Biochemist: The target is a peptidyl-prolyl cis-trans isomerase: MSQARSGNTVRIHYTGRLADGTVFDSSDGKAPLEFTLGESQVIPGFEEAVTGMEPGQESTVTIPSDRAYGAHKSELVFDVPRAQFPEDLDPQVGQQLQMTNGDQTAVVTVAEVQDGSVKLDANHPLAGKDLTFDIALVEVS

The starting nanobody, numbered sequentially along its chain, is: QLQLVESGGGLVQAGGSMRLSCAASRNFFFRSMGWHRQAPGKQRELVAKIEDGLHDYADSVKGRFTISRDNTKNTVYLQMNSLKVEDTAVYYCAAESYLGRVPYWGQGTQVTVSS

A model of the two together, with the target as the first chain:
């Protein structure tokens, strides 16, 4: 079997980067990633990129956010008055906080700290991000 | 190589508080970061983690421990309040990558709670 297809188990070396160059995943220095195509074990765009590759083939692909972790939703970004925070909590940009609203609990990220308010983002951390992968297919079985 | 470096452990009296920190040695955006602990003679157990923006806590620490994460510094914190002698353990930072679920572990930091 020369090309990776649905039902095949593949072994891959890879490095995944965000647009700013930040690495979010890599097999560098580790064993290759092993997964079975067609079982939704990885994001759809990554499965699509590997399907049809042959052992020894290398590829660089950029997966748009709608084929990765989804679009960033502006309705999940909102301002909260600083007075609603406990006085002993000093929110910092990038910090993840747990919020409870009625019976719902969500984790939010501090996106911005303003003089009287804090901007919070309840999106998935990789929502709206295009992902660039360097992929090397090692083996198909 | 990417490494996780813990800090903040040490000796504390029961009822006291302590904060642990763990930072990645390189810029790497993990799917999950968190803490496990291993008390003498016990198996390593999950204490708390943040995975894809969701918190998870062991029952034994709920209400006393708070995990937080600074995504811009690739740092995870564990605020431990109302400490008990049974919280004495080596605390290990742990992280996991997105697609590959590649695990990373720190070397551990000792937390000792005295009565």
């Amino acid at each position: 079997m020369s090309q990776a297809r649905s039902g095949n188990t593949v072994r891959i070396h890879y490095t995944g980067r965000l647009a700013d160059g930040t690495v979010f995943d890599s097999s560098d220095g580790k064993a290759p990633l092993e997964f079975t195509l067609g079982e939704s074990q990885v994001i759809p765009g990554f499965e699509e990129a590997v399907t049809g590759m042959e052992p020894g083939q290398e590829s660089t692909v950029t997966i748009p956010s709608d084929r990765a972790y989804g679009a960033h939703k502006s309705e999940l970004v909102f301002d909260v008055p600083r007075a609603q925070f406990p006085e002993d909590l000093d929110p910092q940009v990038g910090q993840q906080l747990q919020m409870t609203n009625g019976d719902q609990t969500a984790v939010v990220t501090v996106a911005e700290v303003q003089d009287g308010s804090v901007k919070l983002d309840a999106n998935h951390p990789l929502a709206g991000k295009d992902l660039t992968f360097d992929i090397a297919l090692v083996e198909v079985s | 190589q990417l490494q996780l470096v813990e800090s903040g452990g040490g000796l504390v009296q029961a009822g006291g508080s302590m904060r642990l920190s763990c930072a990645a040695s390189r810029n790497f955006f993990f799917r999950s970061m968190g803490w496990h602990r291993q008390a003498p003679g016990k198996q390593r157990e999950l204490v708390a983690k943040i995975e894809d923006g969701l918190h998870d806590y062991a029952d034994s620490v709920k209400g006393r421990f708070t995990i937080s994460r600074d995504n811009t510094k690739n740092t995870v914190y564990l605020q431990m309040n109302s400490l008990k002698v049974e919280d004495t353990a080596v605390y290990y930072c742990a992280a996991e990558s997105y697609l590959g679920r590649v695990p990373y572990w720190g070397q551990g930091t000792q937390v000792t709670v005295s009565s």

Structural biologist: Every structure and outcome we discuss is computed rather than measured.

Biochemist: How does the binder edit Y104L fare?

Structural biologist: Y104, in CDR3, rests against the target's K30. With leucine the modelled interface deteriorates, and no reliable pose emerges. A flat ring probably supports the lysine's long side chain better.

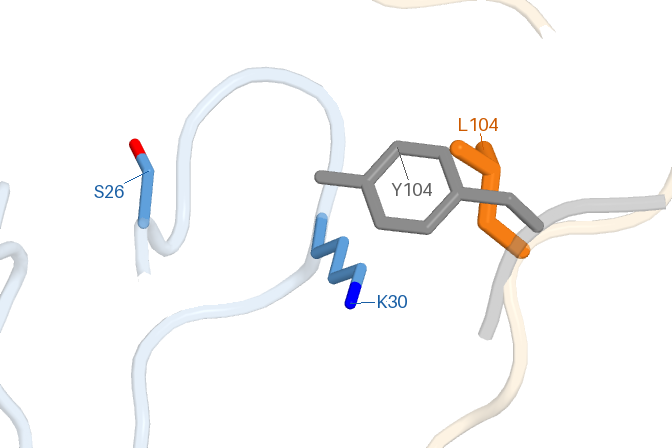
Y104L beside target S26 and K30, with the old side chain gray, the new one orange and target residues blue. Only one of the repeated predictions is pictured each time, with dashes for its possible hydrogen bonds; the discussion ignores those that don't recur across predictions.

Biochemist: What about L99N, in the same loop?

Structural biologist: L99 nestles among target V42, I43, F46 and F133, while its backbone hydrogen-bonds to D25. The edit is predicted to be damaging, leaving the binder's placement uncertain. Asparagine is similar in size, but its polar amide likely suits this hydrophobic pocket poorly.

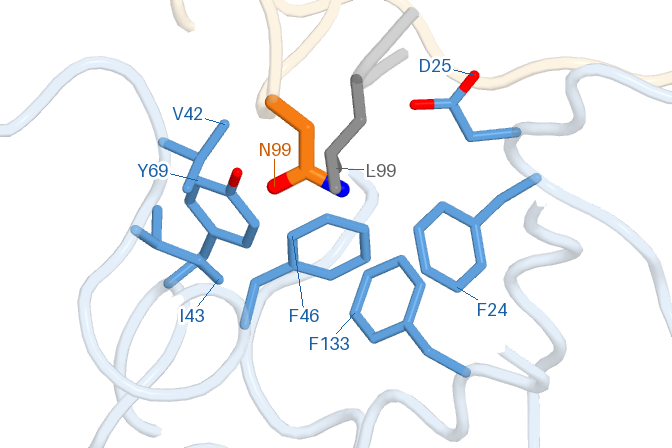
L99N with target D25, V42, I43, F46 and F133.

Biochemist: What does H55I do in CDR2?

Structural biologist: H55 touches target Q98 and V107 and hydrogen-bonds to Q98. Isoleucine is favored by the calculation, so this mutant becomes the current lead. It keeps both neighbours without the hydrogen bond, perhaps fitting between them more comfortably than the ring does.

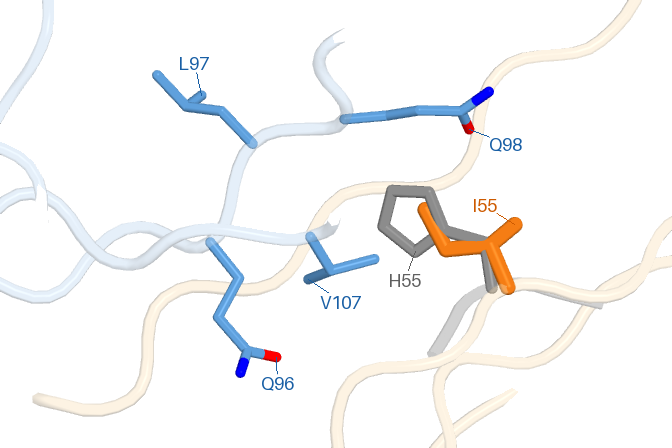
H55I near target Q96, Q98 and V107.

Biochemist: And adding G100H to that?

Structural biologist: The backbone of G100, in CDR3, hydrogen-bonds to target Y14 and D25. The modelled interface deteriorates sharply, and the complex cannot be placed with confidence. Glycine probably allows a close approach or backbone turn that histidine obstructs.

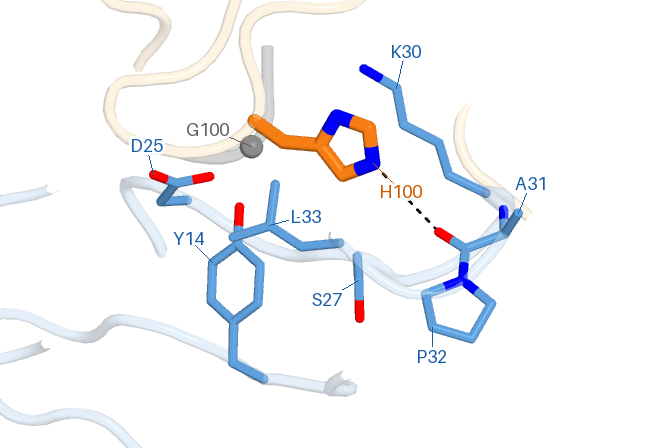
G100H with target Y14, D25 and L33.

Biochemist: How about S97Q?

Structural biologist: S97, also in CDR3, sits against target D25 and hydrogen-bonds to it. The calculation strongly disfavors glutamine and gives no dependable arrangement. An amide can form hydrogen bonds too, but this one may reach too far for so close a partner.

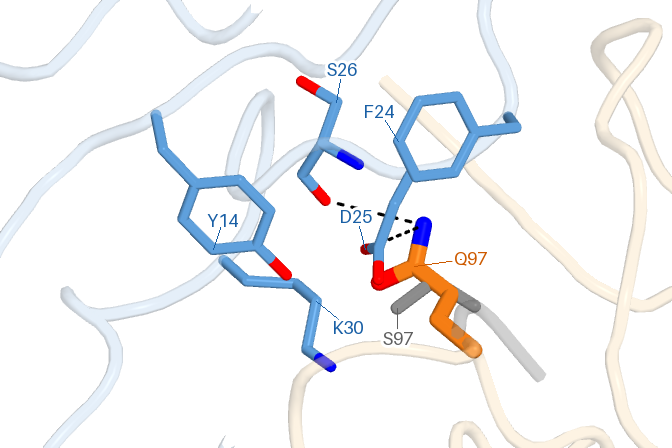
S97Q beside target F24, D25 and S26.

Biochemist: In CDR1, what happens with F29Y?

Structural biologist: F29 lies against target F24, P125 and L126, and pairs its backbone with that of V23. Tyrosine is predicted to be damaging. Its contacts are uncertain, but the added hydroxyl may be costly to bury in this nonpolar patch.

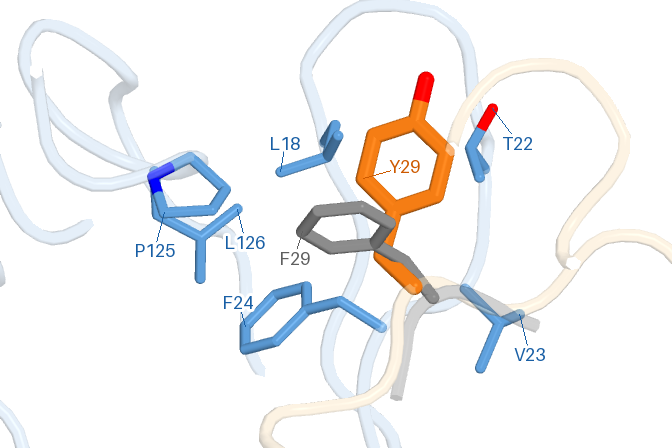
F29Y among target V23, F24, P125 and L126.

Biochemist: Back at binder position 97, what does S97L give?

Structural biologist: This again replaces the serine bonded to target D25, and the modelled interface deteriorates greatly, with no trustworthy pose. Since polar and nonpolar replacements both fare badly, the site seems to need a small side chain, probably with a hydroxyl.

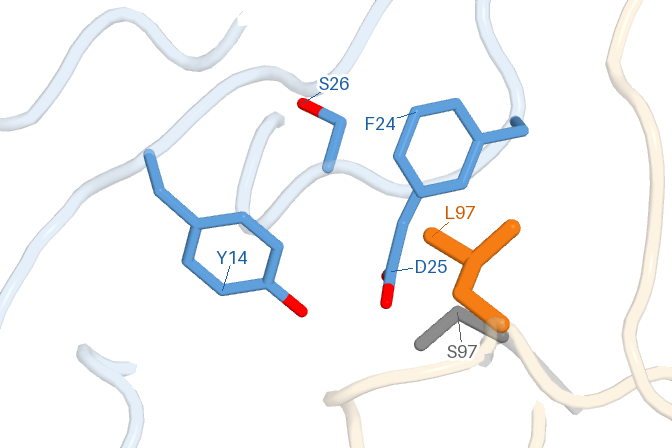
S97L near target Y14, F24 and D25.

Biochemist: And Y104Q?

Structural biologist: It removes the tyrosine lying against target K30, and is heavily disfavored by the calculation. The binding geometry is left unresolved. Together with the leucine mutant, this suggests that the aromatic face matters and that a flexible amide is a poor substitute.

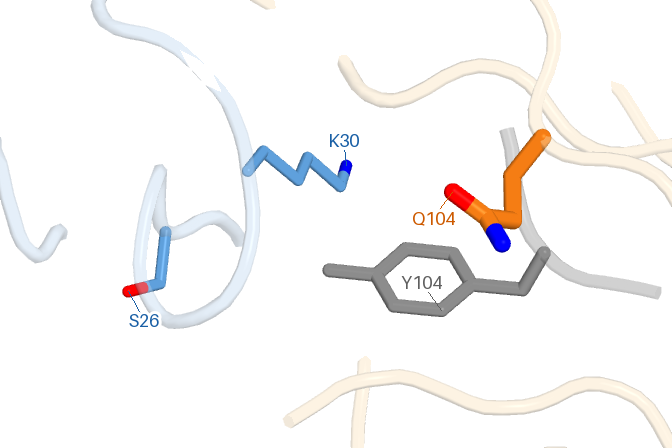
Y104Q beside target S26 and K30.

Biochemist: What does G53K do?

Structural biologist: G53, in CDR2, only grazes target V107 and P125. Lysine is predicted to be advantageous and joins H55I in the current lead. K53 leans on target H124, forms a backbone-to-backbone hydrogen bond with V107 and bonds to the backbone of A122. Binder Y98 also gains a backbone bond with target F24. The long side chain likely reaches surface that glycine leaves unused.

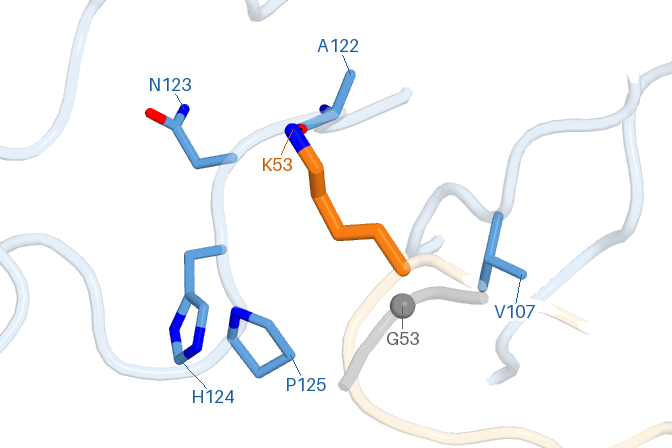
G53K with target V107, A122, N123 and H124.

Biochemist: How does L99P compare with that lead?

Structural biologist: L99 occupies the target's pocket around V42, F46 and F133, with its backbone bonded to D25. The calculation disfavors proline. It touches only D25 and F133 and lacks that bond. Binder G100 also loses its bond to target Y14, and binder F29 its contact with target F24. Proline has no backbone NH and probably reaches too little of the pocket.

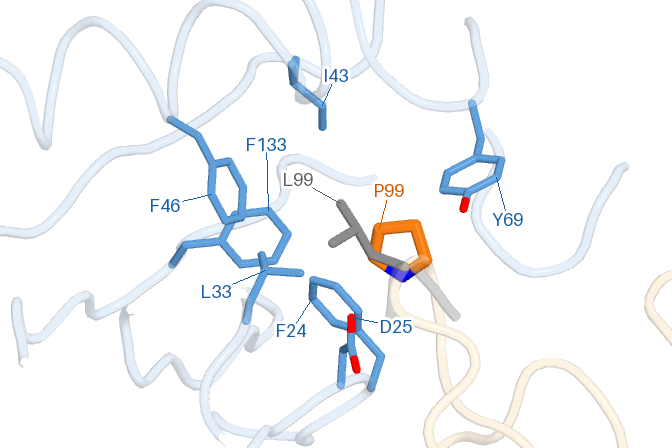
L99P with target D25, I43, F46 and F133.

Biochemist: What about F28R?

Structural biologist: F28, in CDR1, covers target V23, F24 and D25. Arginine is predicted to be severely damaging, and no convincing complex results. A flexible, charged side chain presumably cannot reproduce the ring's fit along this strand.

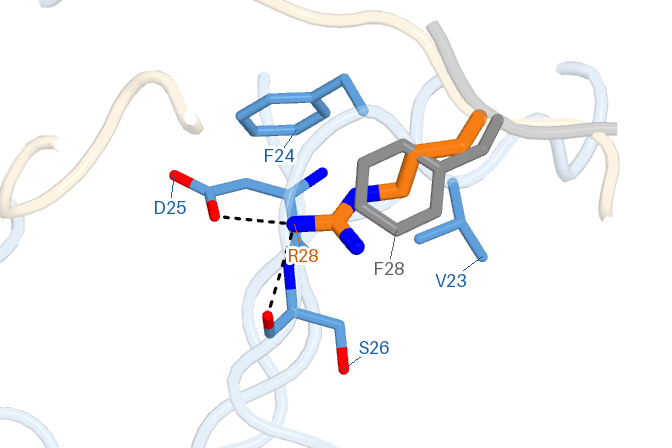
F28R alongside target V23, F24 and D25.

Biochemist: And V102Y?

Structural biologist: V102, in CDR3, touches only target K30. The modelled interface improves, so the current lead takes on this edit too. Y102 contacts target Y14, S26, S27 and K30 and hydrogen-bonds to the backbones of A31 and L33. Meanwhile, binder Y98 gains contact with target D25 but loses its backbone bond to F24. The ring probably fills spare room while its hydroxyl anchors it.

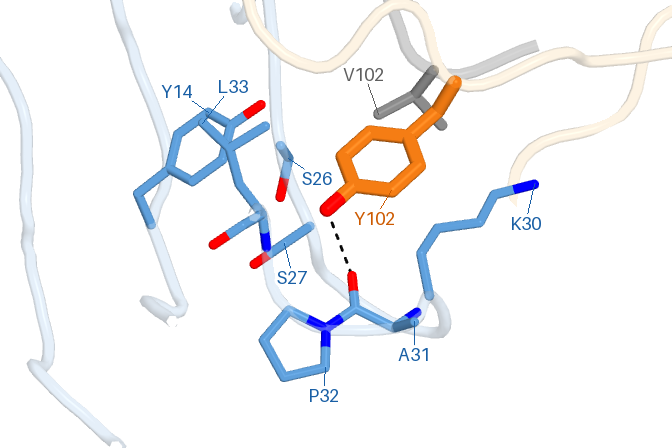
V102Y among target Y14, S26, S27, K30, A31 and L33.

Biochemist: What happens with I55R?

Structural biologist: I55 sits against target Q98 and V107. Arginine is disfavored by the calculation, so isoleucine stays. Yet R55 keeps both contacts and hydrogen-bonds to Q98 and the backbone of target Q96. Binder N27 gains a backbone bond with target V23, and binder Y102 a contact with target A31, though binder Y57 loses its bond to Q98. These contacts don't readily explain the outcome.

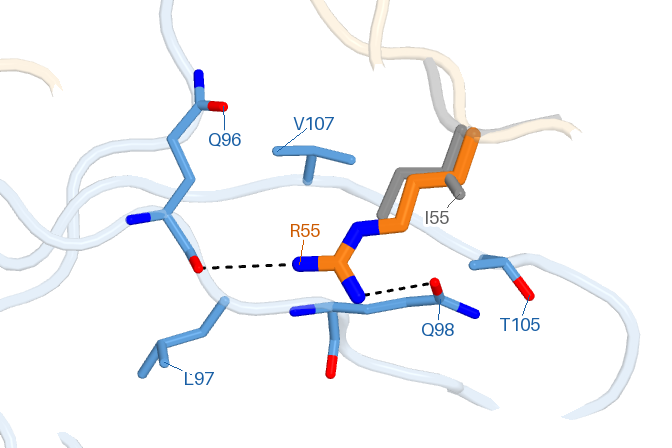
I55R near target Q96, Q98 and V107.

Biochemist: How does D52I fare?

Structural biologist: D52, in CDR2, touches target H124 and hydrogen-bonds to it. With isoleucine the modelled interface deteriorates drastically, and the binder's position becomes unclear. The likely cost is the lost polar partnership, which a hydrocarbon side chain cannot supply.

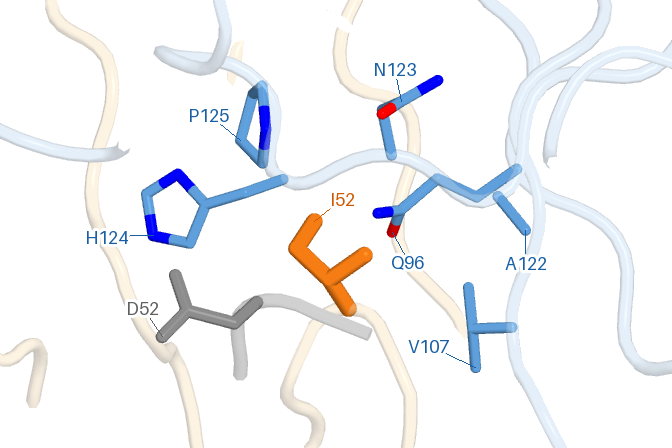
D52I with target N123, H124 and P125.

Biochemist: And I55Q?

Structural biologist: This replaces the isoleucine against target Q98 and V107. It is predicted to be tolerated, about level with the current lead, which keeps I55. Q55 retains both contacts and hydrogen-bonds to Q98. Binder Y57 again loses its bond to Q98, so that loss alone is unlikely to explain the arginine result.

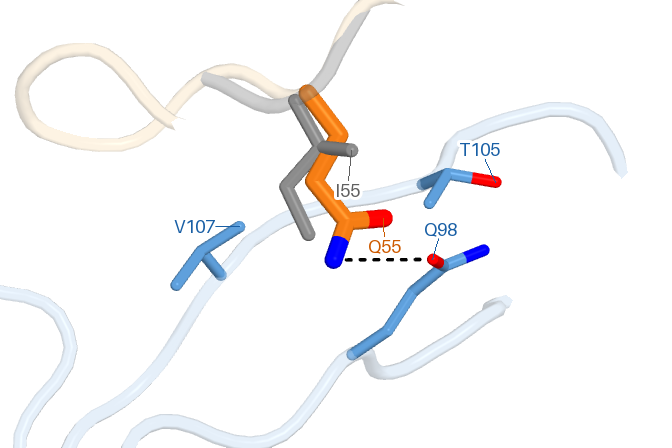
I55Q beside target Q98, T105 and V107.

Biochemist: Which design comes out best overall?

Structural biologist: The calculation favors H55I+G53K+V102Y by a wide margin over the start, and its interface is confidently predicted. Its sequence is: QLQLVESGGGLVQAGGSMRLSCAASRNFFFRSMGWHRQAPGKQRELVAKIEDKLIDYADSVKGRFTISRDNTKNTVYLQMNSLKVEDTAVYYCAAESYLGRYPYWGQGTQVTVSS

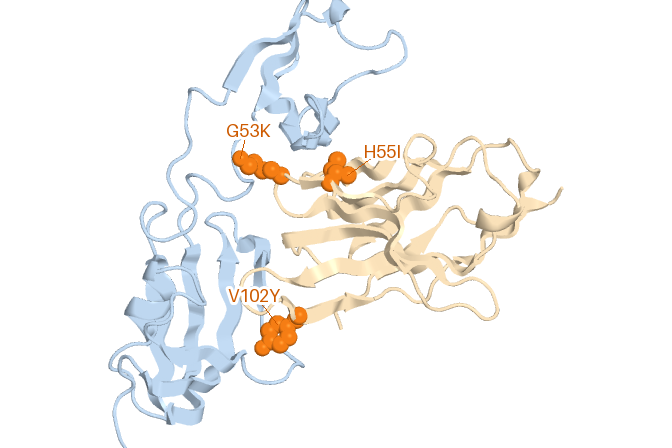
The whole final complex, with the target pale blue, the binder pale orange and the side chains of H55I+G53K+V102Y as orange spheres.

Biochemist: So what does this target want from a binder?

Structural biologist: The predictions favor a CDR3 fitted closely around target D25, with small S97 and G100 making hydrogen bonds and hydrophobic L99 filling the neighbouring pocket. They favor tyrosines at binder positions 102 and 104, by target K30, and phenylalanines at binder positions 28 and 29, along the strand carrying target F24. Binder Y98 also makes broad contact, and framework R69 and N71 pair with the target's backbone, though no mutant tests them.

In CDR2, they favor D52 as a polar partner for target H124, and lysine over glycine at 53. In the final model K53 rests on target N123 and H124 without its earlier hydrogen bonds, so its reach may matter most. Binder position 55 does best with isoleucine or glutamine, both uncharged and moderate in size.

The predictions argue against bulk at binder positions 97 and 100, asparagine or proline at 99, losing the rings at 28 and 104, a hydroxyl at 29, a nonpolar residue at 52 and arginine at 55. That arginine also shows that extra hydrogen bonds need not mean better predicted binding.